# Shaping a Minibinder for the NPH3 Domain of At3g49900

Our target is the NPH3 domain of the BTB/POZ domain-containing protein At3g49900 from Arabidopsis thaliana.

Target sequence: LPAGDFNVVADAVQQRFPRHDLLYRIVDAYVKEHDGEMTEEEKVQICNSIDCDKLSPPLLLHAVQNPKMPLRFIVRAMLQEQLN

Starting binder: MSLEELERVKAKGEQLKEAAVAGLLAQAEGEKDPVVKRRLERKARQVARKISERLAEIERAFYASQ

All structures and binding effects here are computed, and would need experiments to confirm them.

## Around target Gln65 and Glu81

We begin with two substitutions in the binder, p.Ala11Arg and p.Lys50Asn. Ala11, on helix 1, has no lasting target contact, while Lys50, on helix 2, rests against target Gln65. The pair is predicted to boost binding, and we keep both. Asn50 adds a hydrogen bond to target Gln65, whereas Arg11 finds no steady partner. Pairing two amides is the likelier explanation, though neither substitution is tested alone.

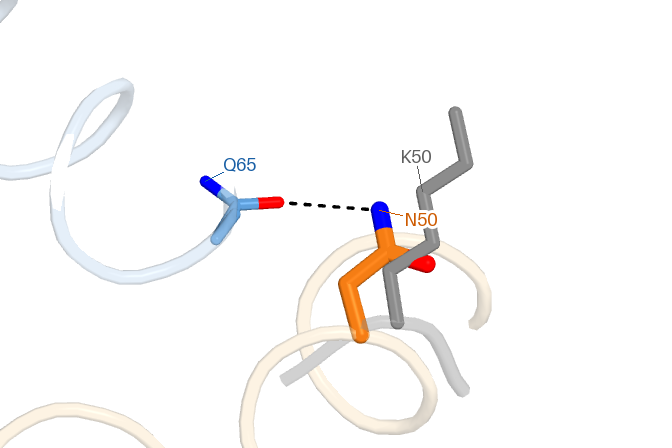
Here is p.Lys50Asn beside target Gln65, with the old side chain gray, the new one orange and the target blue. Throughout, dashed lines are the polar contacts of just the one model drawn; the discussion ignores those that don't recur across predictions.

The next candidate adds p.Lys12Arg, p.Ala20Phe and p.Leu55Ile. Lys12 grazes target Met78 and Glu81, Ala20 touches target Leu61, and Leu55 meets target Met78. This is expected to be a weaker binder, so we drop it. Yet Arg12 forms a salt bridge with target Glu81, Phe20 spreads across target Pro57, Leu61 and Leu83, and Ile55 retains its partner. Losses elsewhere, including binder Val9 against target Met78, may outweigh those gains.

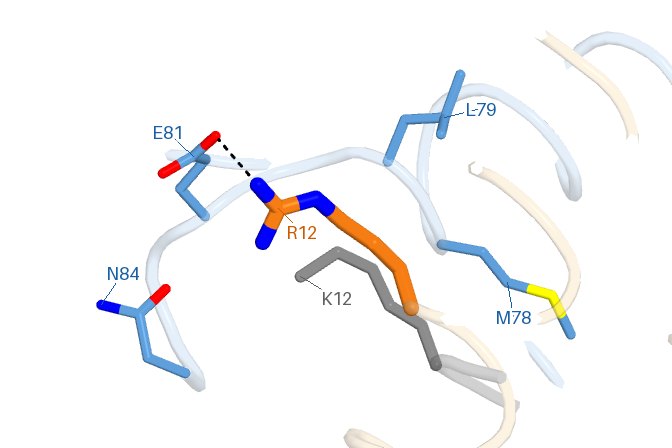
We see p.Lys12Arg with target Met78, Leu79, Glu81 and Asn84.

Now take p.Ala19Arg, at a helix 1 alanine with no persistent target contact. It is computed to be slightly favorable and joins the best design so far. Arg19 makes a salt bridge with target Glu81, suggesting that a long, positive side chain can use a charge beyond alanine's reach.

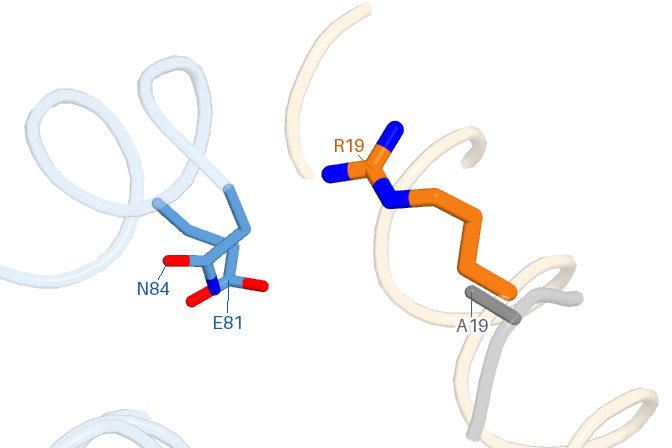
This view shows p.Ala19Arg with target Glu81 and Asn84.

## Along the target's Leu71 to Leu79 stretch

Consider p.Val9Phe with p.Glu57Ile. Val9, on helix 1, sits against target Met78 and Leu79, and Glu57, on helix 2, against target Leu71. The combination is predicted to diminish binding greatly. No reliable bound arrangement emerges, so we cannot read new contacts. The ring may crowd a snug site, but the change at 57 could also contribute.

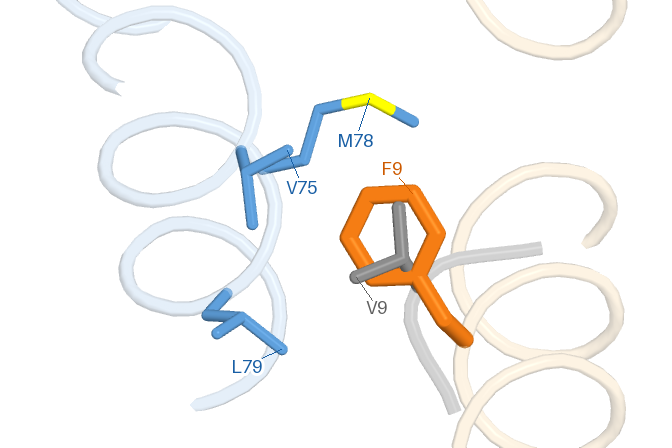
Here p.Val9Phe appears with target Val75, Met78 and Leu79.

What about p.Ile58Val, which trims a carbon from a helix 2 residue touching target Val75? It is computed to be unfavorable, and isoleucine stays. Valine still reaches the same partner, but binder Arg54 loses target Ile74 and binder Glu57 loses target Leu71. The larger side chain probably helps seat this part of the helix.

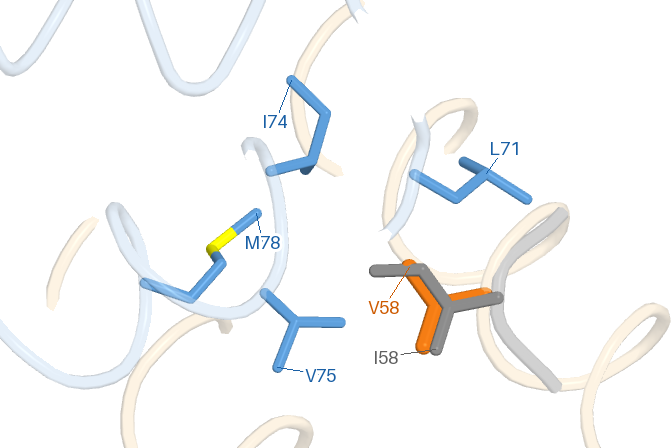
Target Leu71, Ile74, Val75 and Met78 are drawn around p.Ile58Val.

One turn away, we try p.Leu55Ile alone, where leucine lies against target Met78. We expect a weaker binder than the best design so far. Isoleucine keeps that contact, while neighboring Arg54 trades its packing against target Gln65 and Pro67 for a hydrogen bond to the target's Asn66 backbone. Branching closer to the main chain may disturb the local fit.

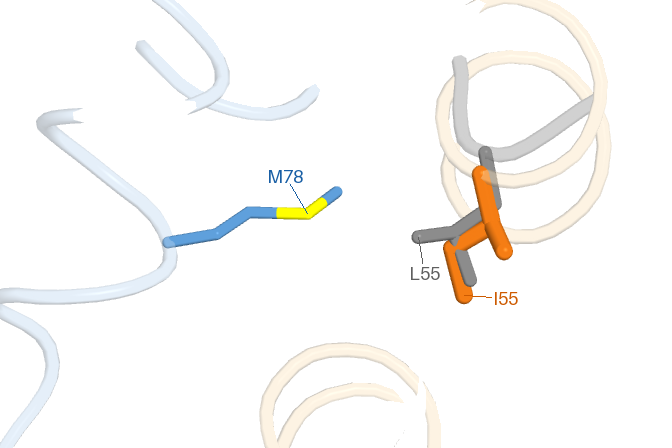
This is p.Leu55Ile beside target Met78.

Back on helix 1, p.Arg8Ile replaces an arginine that leans on target Leu79. It is predicted to diminish binding, so we leave it behind. Ile8 only brushes that leucine. Arginine's long stem offers a hydrophobic surface, and a shorter residue branched at its beta carbon may struggle to put one in the same place.

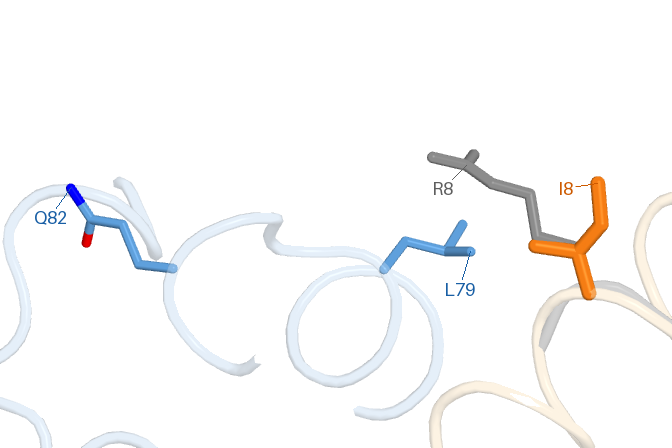
We see p.Arg8Ile with target Leu79 and Gln82.

## Helix 1 and the target's C-terminal region

Our next candidate carries p.Leu16Arg. Leu16 contacts target Leu61, Val64 and Glu81. The substitution is computed to be favorable, and we carry it forward. Arg16 lies against target Met78 and hydrogen bonds to the backbone of target Ala77, Met78, Gln80 and Gln82. Its length and flexibility probably let it reach carbonyl oxygens left available where the target helix gives way to a loop.

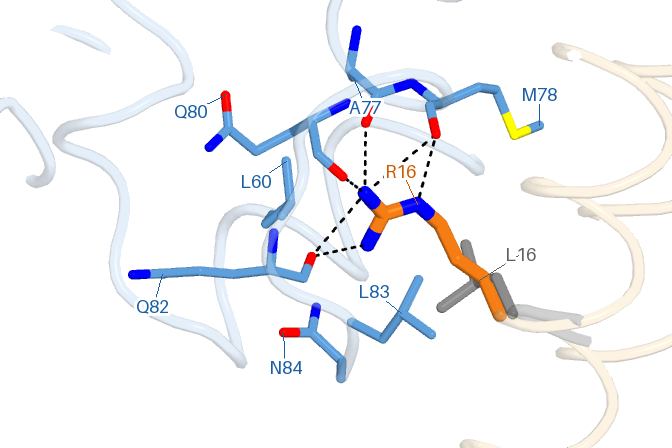
Here p.Leu16Arg is shown among target Leu60, Ala77, Met78, Gln80 and Gln82.

We return to Arg8, still against target Leu79, with p.Arg8Leu. Predicted binding is essentially unchanged, and we keep arginine. Leucine preserves the contact, although binder Arg16 shifts some of its partners. Set beside isoleucine, this suggests that reach and shape matter more than charge at position 8.

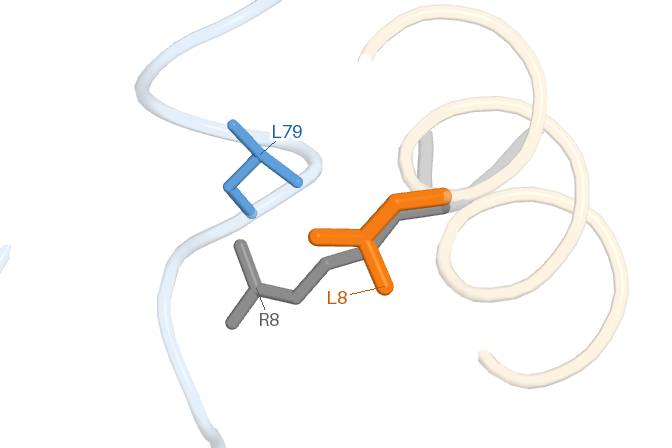
This view pairs p.Arg8Leu with target Leu79.

With p.Arg16Tyr, a ring replaces the arginine bonded to the target backbone between Ala77 and Gln82. The candidate is expected to be a weaker binder. Tyr16 touches target Leu61, Val64 and Leu83 and hydrogen bonds to the Leu61 backbone, while binder Ala20 loses that same leucine. A rigid ring may adapt to this site less well than a flexible chain.

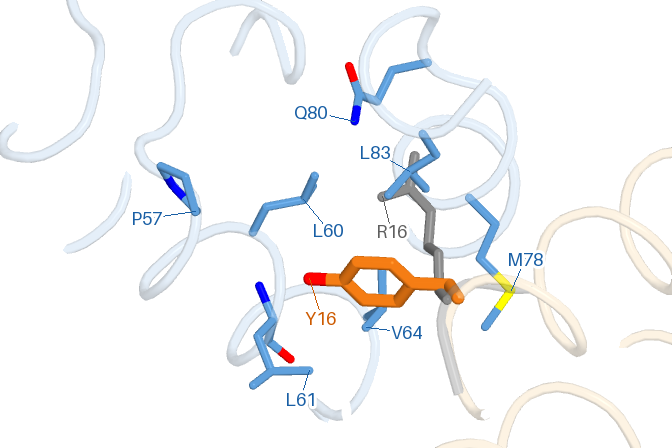
Target Pro57, Leu60, Leu61, Val64 and Leu83 appear around p.Arg16Tyr.

Next we combine p.Val9Phe and p.Arg54Ser. Val9 meets target Met78 and Leu79; Arg54 lies along target Gln65 and Pro67 and hydrogen bonds to the Gln65 backbone. The pair is computed to be strongly unfavorable, and the binder cannot be placed with confidence. Crowding at 9, lost reach at 54, or both could be responsible.

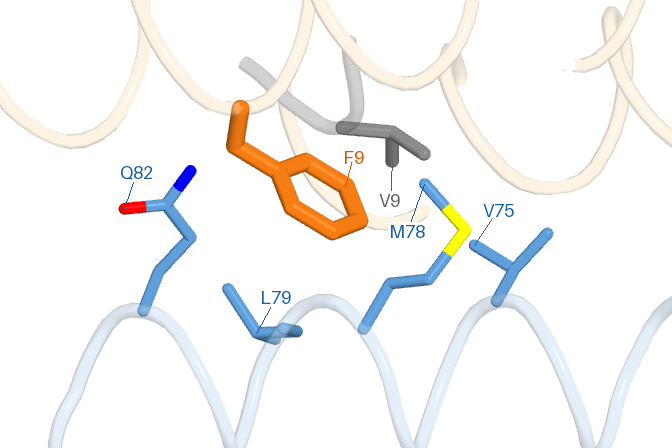
Here is p.Val9Phe with target Val75, Met78, Leu79 and Gln82.

The substitution p.Val9Trp changes only that valine against target Met78 and Leu79. It is predicted to diminish binding sharply, again leaving no trustworthy complex. This time the effect belongs to position 9. Together with both phenylalanine candidates, it suggests that the site has room for a small hydrophobic group but not an aromatic ring.

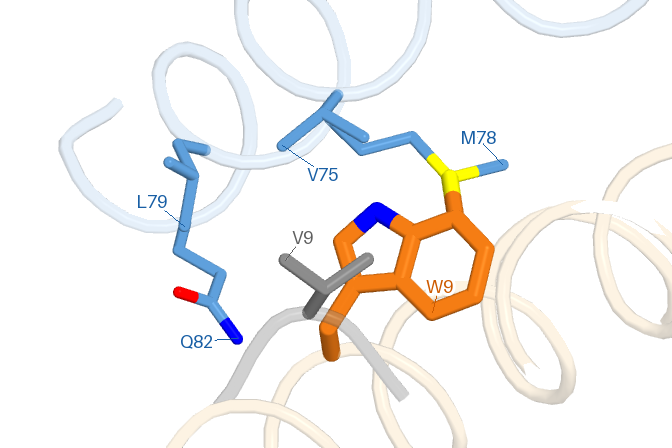
We see p.Val9Trp with target Val75, Met78, Leu79 and Gln82.

## Across both binder helices

Now consider p.Arg16Leu, p.Arg19Val and p.Val47Ile together. In the best design so far, Arg16 bonds to the target backbone, Arg19 rests on target Leu83, and Val47, on helix 2, touches target Gln65. We expect a weaker binder. Leu16 contacts target Val64 and Leu83, Val19 meets target Asn84, and Ile47 adds target Leu61. Losing arginine's backbone bonds is a plausible cost, consistent with the earlier comparison at 16, but we cannot apportion the effect.

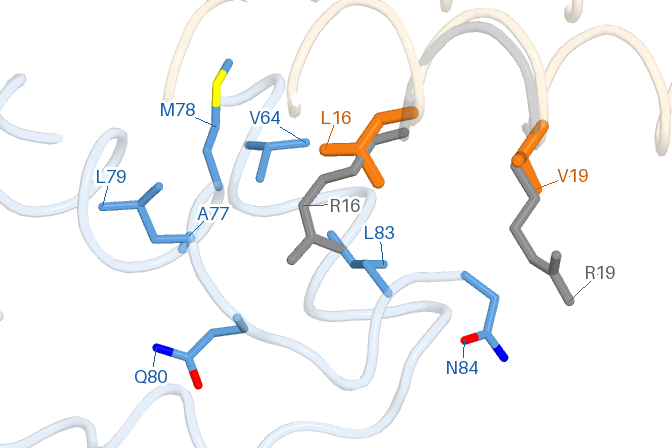
Both p.Arg16Leu and p.Arg19Val are drawn with target Val64, Met78, Leu83 and Asn84.

Another candidate pairs p.Arg8Val with p.Val47Asp, at residues touching target Leu79 and Gln65, respectively. It is computed to be unfavorable. Asp47 keeps its partner, but Val8 hardly reaches the leucine, echoing isoleucine, and binder Arg16 loses some backbone bonds. Short reach at 8 may be the problem, as may the cost of partly burying a charge at 47.

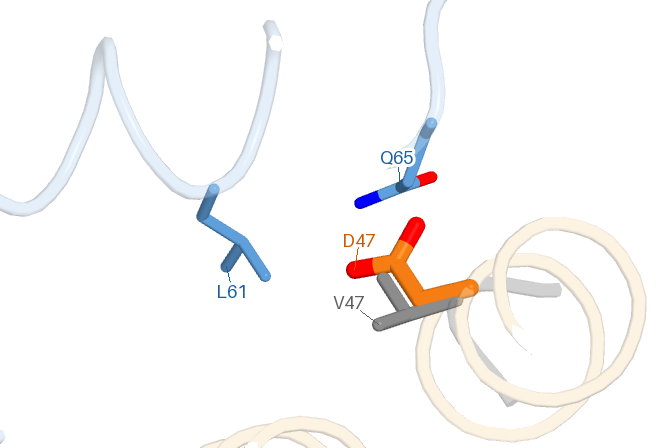
This is p.Val47Asp beside target Leu61 and Gln65.

Suppose instead we make p.Arg8Phe, p.Val47Thr and p.Arg54Val. Arg8 touches target Leu79, Val47 touches target Gln65, and Arg54 engages target Gln65 and Pro67. This is expected to be a far weaker binder, with no dependable placement on the target. Valine cannot supply arginine's side-chain hydrogen bond, which may matter, although position 54 is never changed alone.

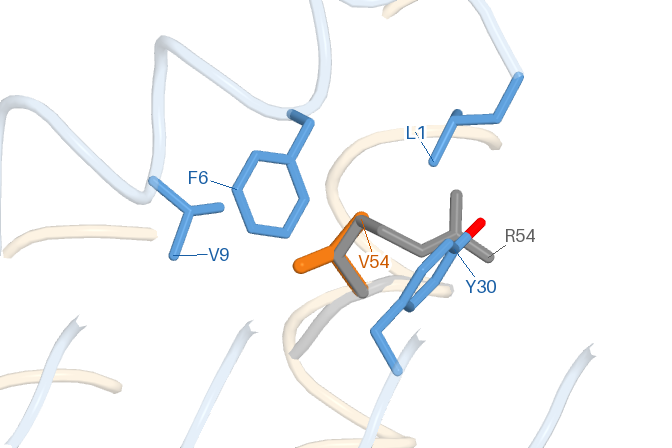
Here is p.Arg54Val near target Leu1, Phe6, Val9 and Tyr30, with the earlier binder overlaid on this candidate's pose.

We turn to p.Arg16Ala with p.Leu55Tyr. Both original residues touch target Met78, and Arg16 also bonds to the surrounding backbone. The pair is predicted to diminish binding greatly. Ala16 contacts only target Glu81, Tyr55 stays on the methionine, and binder Arg54 loses its bond to the target's Gln65 backbone. A gap at 16 and extra bulk at 55 could each spoil the fit.

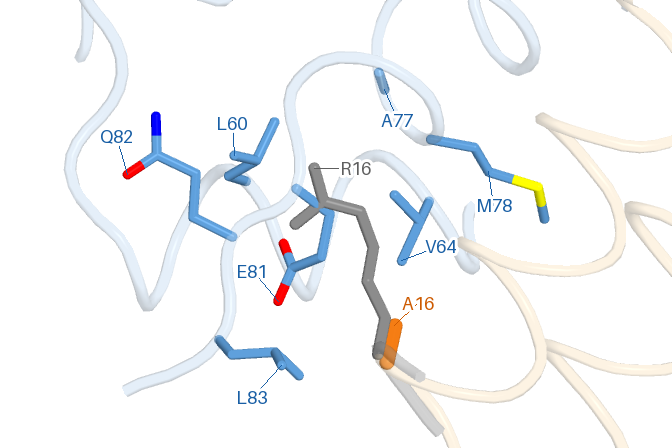
Target Leu60, Val64, Ala77, Met78 and Glu81 are shown around p.Arg16Ala.

Take p.Gln15Ala, p.Arg16Met and p.Ala56Ser. Gln15 and Ala56 have no stable target contacts, while Arg16 holds target Met78 and the nearby backbone. The set is computed to be slightly favorable, and we keep all three. Met16 nestles against target Leu60, Leu61, Val64 and Glu81, Ala15 skims target Glu81 and Leu83, and Ser56 has no steady partner. Binder Lys12 gains hydrogen bonds to the backbone of target Leu79 and Glu81. Flexible hydrophobic packing and these new bonds may make up for losing arginine, but the credit belongs to the combination.

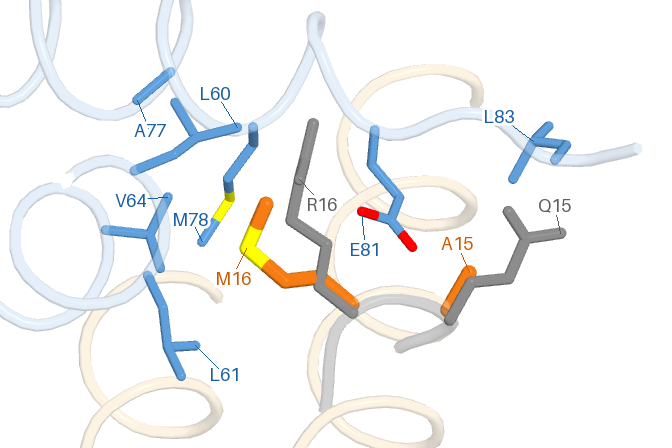
We see p.Arg16Met and p.Gln15Ala with target Leu60, Leu61, Val64, Glu81 and Leu83.

## The whole interface

That candidate is our overall best, and it is expected to be a far stronger binder than the starting design. It carries p.Ala11Arg, p.Gln15Ala, p.Leu16Met, p.Ala19Arg, p.Lys50Asn and p.Ala56Ser.

Final binder: MSLEELERVKRKGEAMKERAVAGLLAQAEGEKDPVVKRRLERKARQVARNISERLSEIERAFYASQ

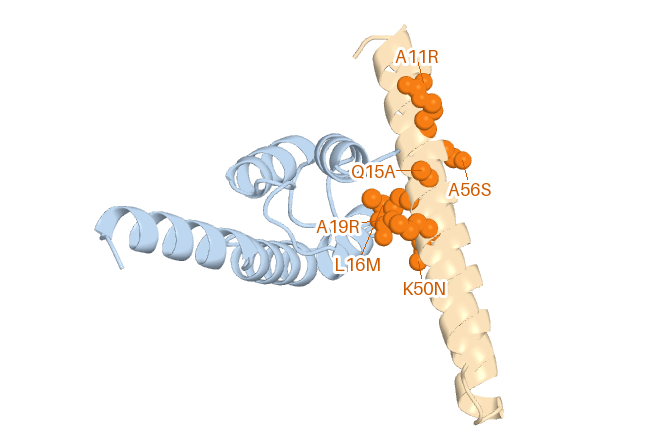
The whole complex shows the target in pale blue and the binder in pale orange, with side chains that differ from the start as orange spheres.

So what does this target want? The predictions favor closely fitted hydrophobic side chains against target Val75, Met78 and Leu79: a small valine at binder position 9, leucine at 55 and isoleucine at 58, with arginine or leucine at 8. At binder position 16 they favor a long, flexible, unbranched residue, either arginine reaching the target backbone or, with its accompanying substitutions, methionine covering target Leu60, Leu61 and Val64.

Around that core, the favored design uses polar side chains. Lys12 bonds to the target backbone, Arg19 pairs with target Glu81, and Asn50 and Arg54 hold target Gln65, though among these only Arg19 is tested alone.

The predictions argue against aromatic bulk at binder position 9, tyrosine at 16, beta branching at 8 or 55, shortening 58 and, less certainly, shortening 54. They favor preserving the fit across both helices over adding contacts at any one spot.